User: What surface does this binder cover on its target, the acyl-CoA thioesterase from Caedibacter taeniospiralis?

Target: MSFTVKIPVRWADTDAYQHVNNSVYFRYFEEVRFQWQEGQLRFKQWTKAHALQFVIASQKADYKKPVTYPNMLKIKQTPLMISNSSFTLAYEITLENDDNVYCTGEVKLVCFDPKTKRPYKMPDDIKSLLENA

Starting binder: MSLREAERRLRRLVRRARRAYRRLRAAGAPERFLRRVARVLRFIEEQLREFRRGRRRGNEPQARVYFEWGEYIARELIEVVRKALQ

The two are predicted to dock like this:
Amino acid sequence: MSFTVKIPVRWADTDAYQHVNNSVYFRYFEEVRFQWQEGQLRFKQWTKAHALQFVIASQKADYKKPVTYPNMLKIKQTPLMISNSSFTLAYEITLENDDNVYCTGEVKLVCFDPKTKRPYKMPDDIKSLLENA
Amino acid sequence: MSLREAERRLRRLVRRARRAYRRLRAAGAPERFLRRVARVLRFIEEQLREFRRGRRRGNEPQARVYFEWGEYIARELIEVVRKALQ
Repeated sequence: MSFTVKIPVRWADTDAYQHVNNSVYFRYFEEVRFQWQEGQLRFKQWTKAHALQFVIASQKADYKKPVTYPNMLKIKQTPLMISNSSFTLAYEITLENDDNVYCTGEVKLVCFDPKTKRPYKMPDDIKSLLENA
Repeated sequence: MSLREAERRLRRLVRRARRAYRRLRAAGAPERFLRRVARVLRFIEEQLREFRRGRRRGNEPQARVYFEWGEYIARELIEVVRKALQ
């Protein structure tokens, strides 16, 4: 099952033509990840207990149609791949009253242990949680 | 808050947003900025119209959505204009 969040476009997100700046979309994707994590007590406890970081290994966005202000975004997050120490999330942006796709994205994250400076293997229960991210 | 109180608040915000636009114009703001603000002002006015339509039709949940959205955007626009005039 996918995870969907509503995010309002802010005036500051847009340029003089009222189009959302391309880089801002990655901040929307980050916000969706934070909202998902806030609902996952086990995930939050695990990351804190081990002082882990999630580092973006790569991210991309395809801009299909410009988003303007004001608007309410609907952003669907779907797990694409879950490995031992990394996972990839896909994003699809529509508007509250428009099911046309405005933007798609992908973000690959690596679970990283700053003490060892190496990737950290995620437990099976954590990987299972990510299947619903 | 009652729908009557919500309408009064949204009407006051629309009037404030209109005054903000007039102050920007009087101050000689660039034409493209004025057009940007005017588009948002028209959006806010539409939220008030849709709020009233929902209220007349007895669709309170829908009317409240237009009120909340209209108020949110109006307050942001008023603040944008205030900063621009500093």

Expert: The binder's second and third helices cover a patch formed by target P8 to Q18 and Y69 to M72. It includes W11 in a helix, P8 and M72 in strands, and R10, T14, Y69 and P70 in loops. All structures and outcomes here are computed predictions, with no experiment behind them.

User: What do V37Q and E76D do? Binder V37 grazes target W11, while E76 forms a salt bridge with R10, packs against W11 and Y69, and hydrogen-bonds to Y69.

Expert: They are expected to hurt badly, and no reliable binding mode emerges. A polar group beside W11 or a shorter acid could be responsible.

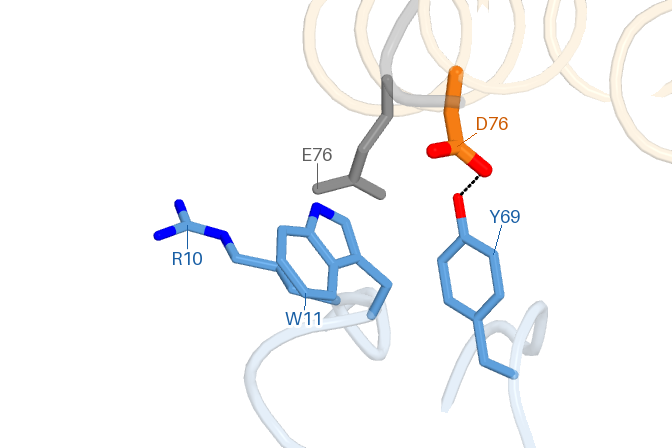
E76D is shown near R10, W11 and Y69, with the old side chain gray, the new one orange and target residues blue. These views use one predicted model apiece and draw its polar contacts as dashes; a bond that most other predictions lack is treated as absent in the text.

User: What about F43Y with L77A? Binder F43 rests on target P70, and L77 on W11.

Expert: This variant is expected to help and becomes the parent. Y43 keeps an aromatic face against P70, while A77 has no consistent target contact. The contacts don't explain the gain.

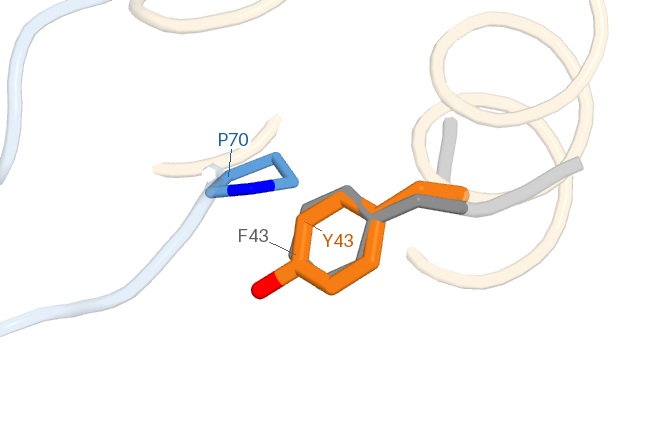
F43Y is shown beside target P70.

User: Binder W69, on the third helix, spans target P8, P70, N71 and M72. How does W69M fare?

Expert: It is expected to hurt greatly. Methionine keeps N71 and M72 but loses both prolines, probably because a thin chain cannot replace the broad indole ring.

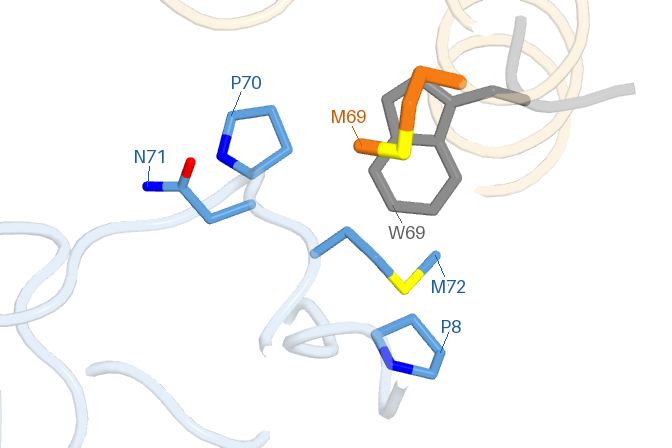
W69M is shown with target P8, P70, N71 and M72.

User: And R36F with Y72F? Binder R36 hydrogen-bonds to target T14 and the W11 backbone and lies against W11 and Q18. Binder Y72 touches P8.

Expert: The pair is expected to hurt severely, leaving the binder's placement uncertain. Phenylalanine cannot make arginine's hydrogen bonds, a plausible cause, though this variant doesn't separate the substitutions.

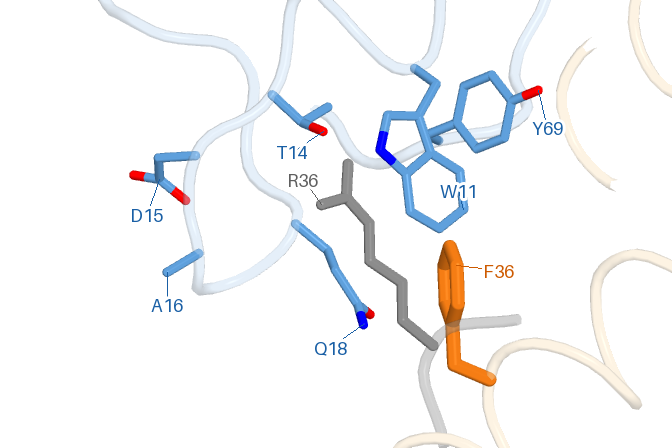
R36F is shown near target W11, T14, Q18 and Y69.

User: On the binder's second helix, F33 contacts target W11 and Y43 contacts P70. What happens with F33Y and Y43T?

Expert: Together they are expected to hurt a great deal, and no convincing complex forms. Threonine may be too small to cover P70, or the added hydroxyl may fit poorly beside W11.

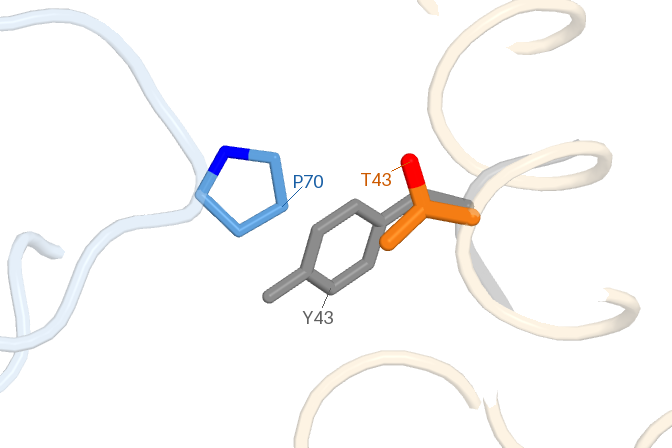
Y43T is overlaid on the parent's pose beside target P70.

User: What does R36E do, given the arginine's hydrogen bonds to target T14 and the W11 backbone?

Expert: Expect it to hurt sharply, with no dependable pose. Glutamate is shorter, oppositely charged and unable to donate those bonds, so this site likely needs a long donor.

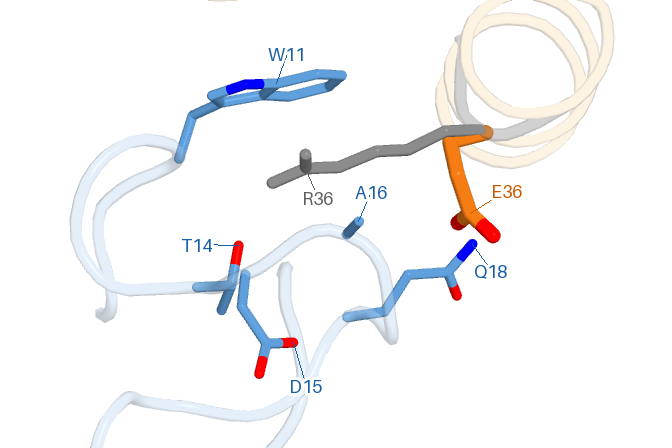
R36E is overlaid on the parent's pose near target W11, T14 and Q18.

User: What if F33A removes the binder ring that lies against target W11?

Expert: That is expected to hurt heavily, and the binder finds no clear position. A methyl group probably leaves too much of the tryptophan uncovered.

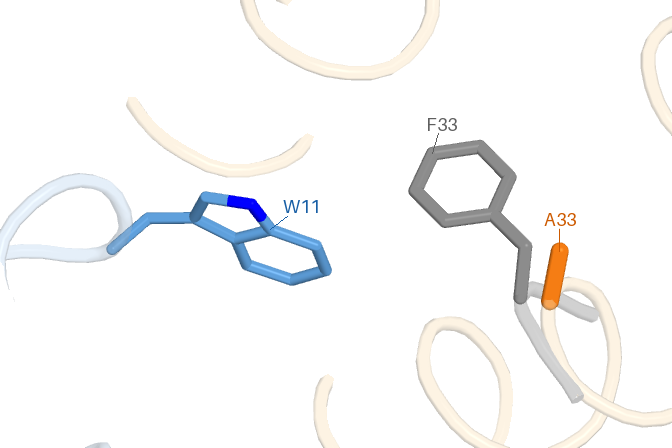
F33A is overlaid on the parent's pose beside target W11.

User: How about I73Q with E76L? Binder I73 sits against target Y69 and P70, and E76 hydrogen-bonds to Y69 and the W11 backbone.

Expert: The variant is expected to hurt badly and lacks a trustworthy pose. It puts a polar group on a nonpolar patch and removes a hydrogen-bond acceptor, and either could matter.

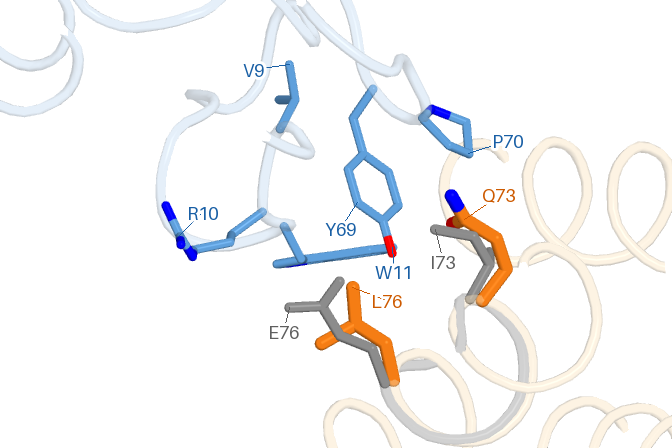
I73Q and E76L are overlaid on the parent's pose near target R10, W11, Y69 and P70.

User: And F33W with E76V? Both original binder residues touch target W11, and E76 also bonds to Y69.

Expert: These are expected to hurt greatly, with docking left unresolved. Valine cannot accept the acid's hydrogen bonds, and the larger ring may crowd W11.

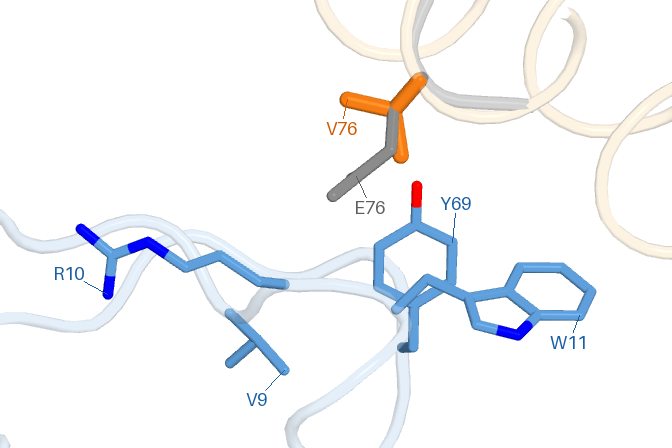
E76V is overlaid on the parent's pose near target R10, W11 and Y69.

User: What about Y72F alone, where the binder's tyrosine rests on target P8?

Expert: It is expected to help, and it is carried forward. F72 packs against both P8 and R10, and binder E76 regains its salt bridge with R10. Dropping the hydroxyl may let the arginine settle between ring and acid. This also points to R36F as the problem in the earlier pair.

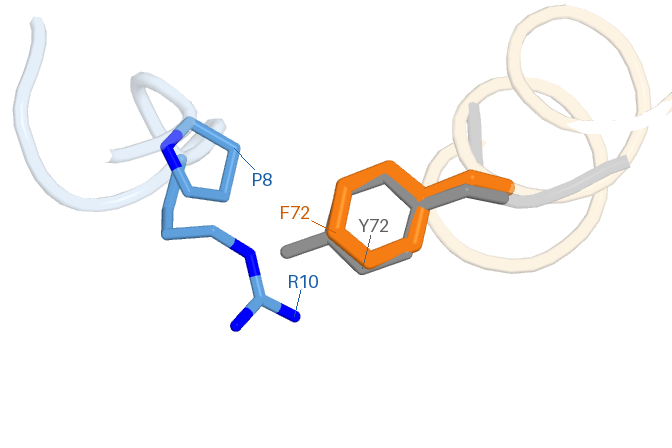
Y72F is shown with target P8 and R10.

User: How do Y43N and W69V fare? Both binder rings touch target P70, and W69 also reaches P8, N71 and M72.

Expert: They are expected to hurt severely, and no well-defined complex remains. The smaller side chains probably leave the prolines poorly covered.

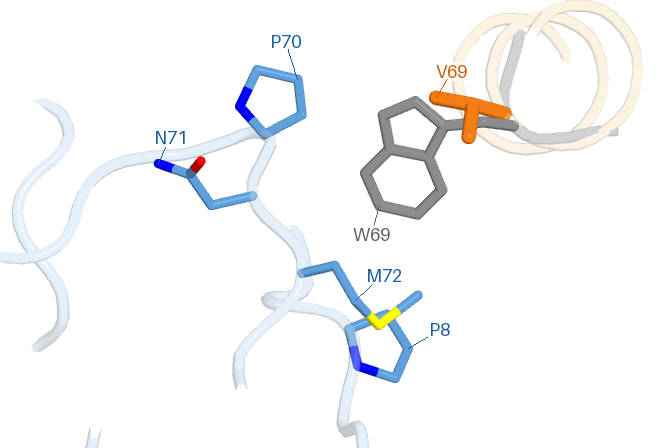
W69V is overlaid on the parent's pose near target P8, P70, N71 and M72.

User: Y43F and F72Y restore starting residues. What happens, with binder Y43 now on target P70 and F72 on P8 and R10?

Expert: Reverting is expected to hurt a lot, and the pose becomes unreliable. Only L77A separates this variant from the start, which suggests that alanine alone does not account for the earlier gain.

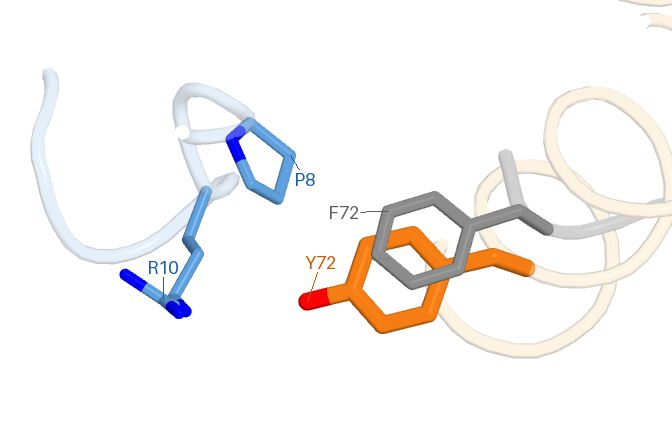
F72Y is shown with target P8 and R10.

User: What does R36E do in this parent, where the arginine still contacts target W11, T14 and Q18?

Expert: Again it is expected to hurt sharply, with no settled placement. The need for a donor here seems to persist with binder F72 present.

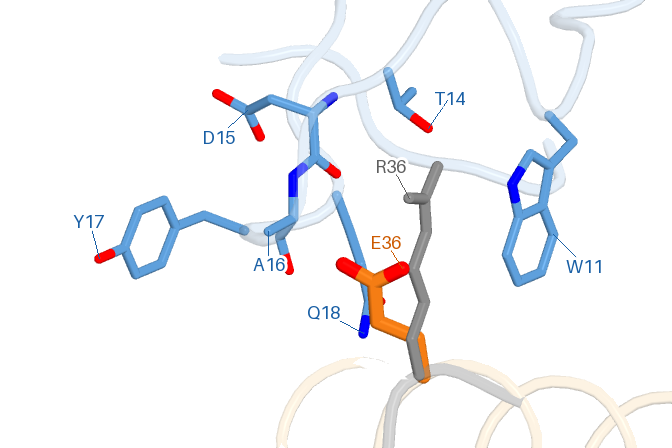
R36E is overlaid on the parent's pose near target W11, T14 and Q18.

User: And R39L with V80L? Binder R39 hydrogen-bonds to target Q18 and the Y69 backbone, while V80 touches W11.

Expert: The combination is expected to hurt heavily and yields no credible pose. Lost hydrogen bonds or extra bulk against W11 could each explain it.

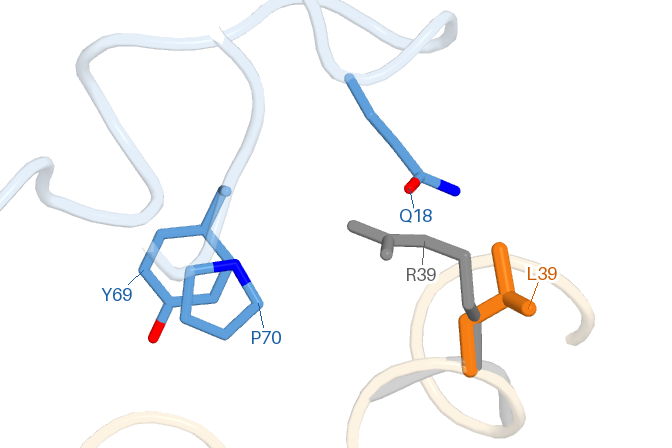
R39L is overlaid on the parent's pose near target Q18, Y69 and P70.

User: What about F72T with E76D? Binder F72 covers target P8 and R10, and E76 pairs with R10 and bonds to W11 and Y69.

Expert: They are expected to hurt greatly. T72 touches only P8. D76 keeps both hydrogen bonds but loses the salt bridge and W11 packing, and binder R36 loses its W11 backbone bond. Weakening two contacts with R10 at once may be the cause.

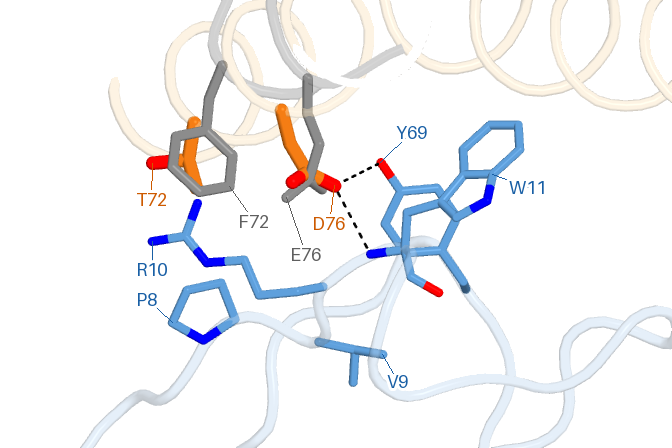
E76D and F72T are shown with target P8, R10, W11 and Y69.

User: Binder V40 lies against target W11 and Y69. What does V40A do?

Expert: It is expected to hurt badly. Alanine only brushes Y69 and P70. Binder R32 and R39 gain contacts with Y17 and P70, but binder W69 loses P70 and N71, and the E76 salt bridge breaks. A gap at the center probably shifts the whole interface.

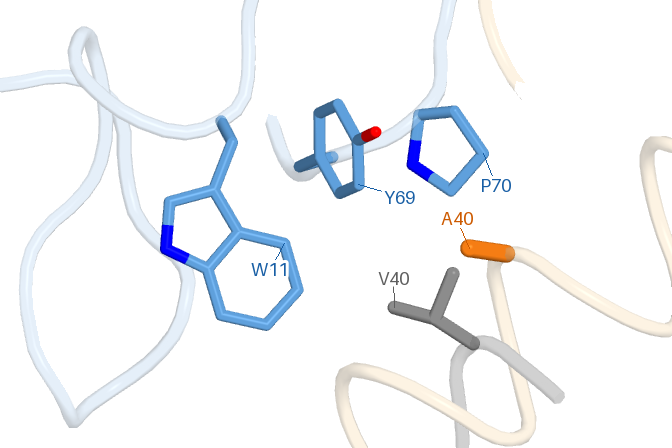
V40A is shown with target W11, Y69 and P70.

User: How does V65Y fare with E76D? Binder V65 has no consistent target contact, while E76 engages R10, W11 and Y69.

Expert: This pair is expected to help and becomes the parent. Y65 packs against target E96 and hydrogen-bonds to it. D76 keeps its hydrogen bonds but gives up the salt bridge and W11 packing. Binder R32 gains a bond to the A16 backbone and A77 touches W11, while R36 loses its W11 backbone bond. The E96 contact may offset the losses, though neither substitution is tested alone.

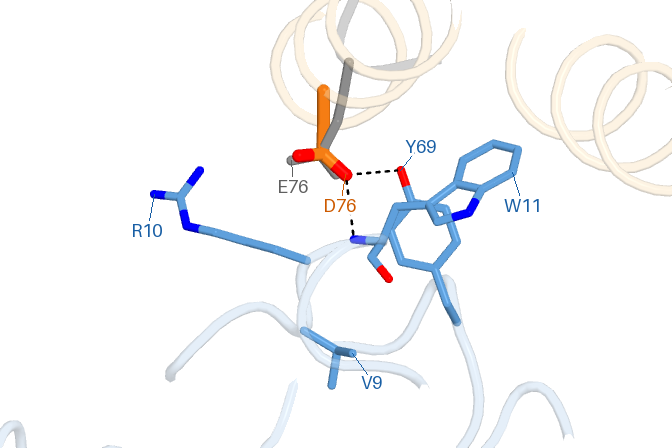
E76D is shown with target R10, W11 and Y69.

User: And R32P with I73F? Binder R32 bonds to the target's A16 backbone, and I73 rests on Y69 and P70.

Expert: These are expected to hurt severely. P32 has no lasting contact. F73 still touches Y69 and P70, but binder V40 loses W11, and D76 loses its packing against R10 and Y69. The ring may wedge the surfaces apart, or proline may distort the second helix.

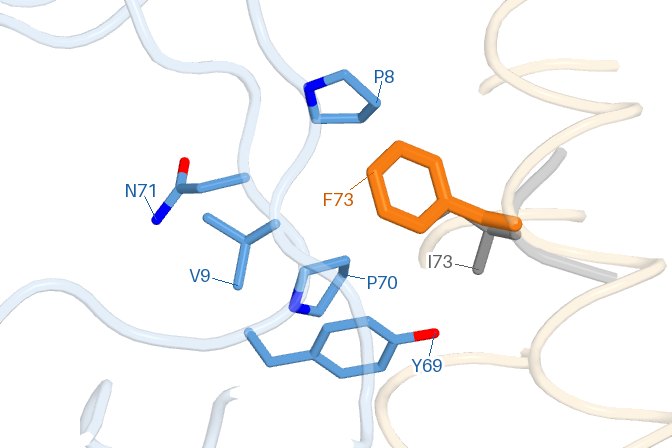
I73F is shown near target P8, Y69 and P70.

User: Which design comes out best?

Expert: The one carrying F43Y, V65Y, Y72F, E76D and L77A. It is predicted to bind far better than the start, with a confidently modelled interface.

Final binder: MSLREAERRLRRLVRRARRAYRRLRAAGAPERFLRRVARVLRYIEEQLREFRRGRRRGNEPQARYYFEWGEFIARDAIEVVRKALQ

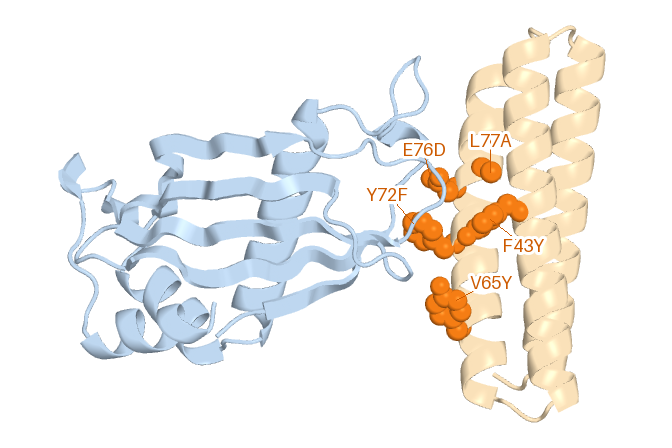
The final complex shows the target in pale blue, the binder in pale orange and the changed side chains as orange spheres.

User: What does this target want from a binder?

Expert: The predictions favor nonpolar cover for target W11, notably from binder F33 and V40, and broad rings over the prolines: binder W69 across P8 and P70, F72 on P8 and R10, and Y43 on P70. Binder I73 fills in against target Y69 and P70.

Around that core, they favor arginine at binder position 36 to reach target T14, and an acid at 76 to bond with target Y69 and the W11 backbone. Aspartate there is favored only alongside binder Y65, which extends the interface to target E96.

They disfavor shrinking binder F33, V40 or W69, and reversing the charge at 36. Nonpolar residues at 39 or 76 and extra bulk at 73 or 80 also look risky, though that evidence comes only from paired substitutions.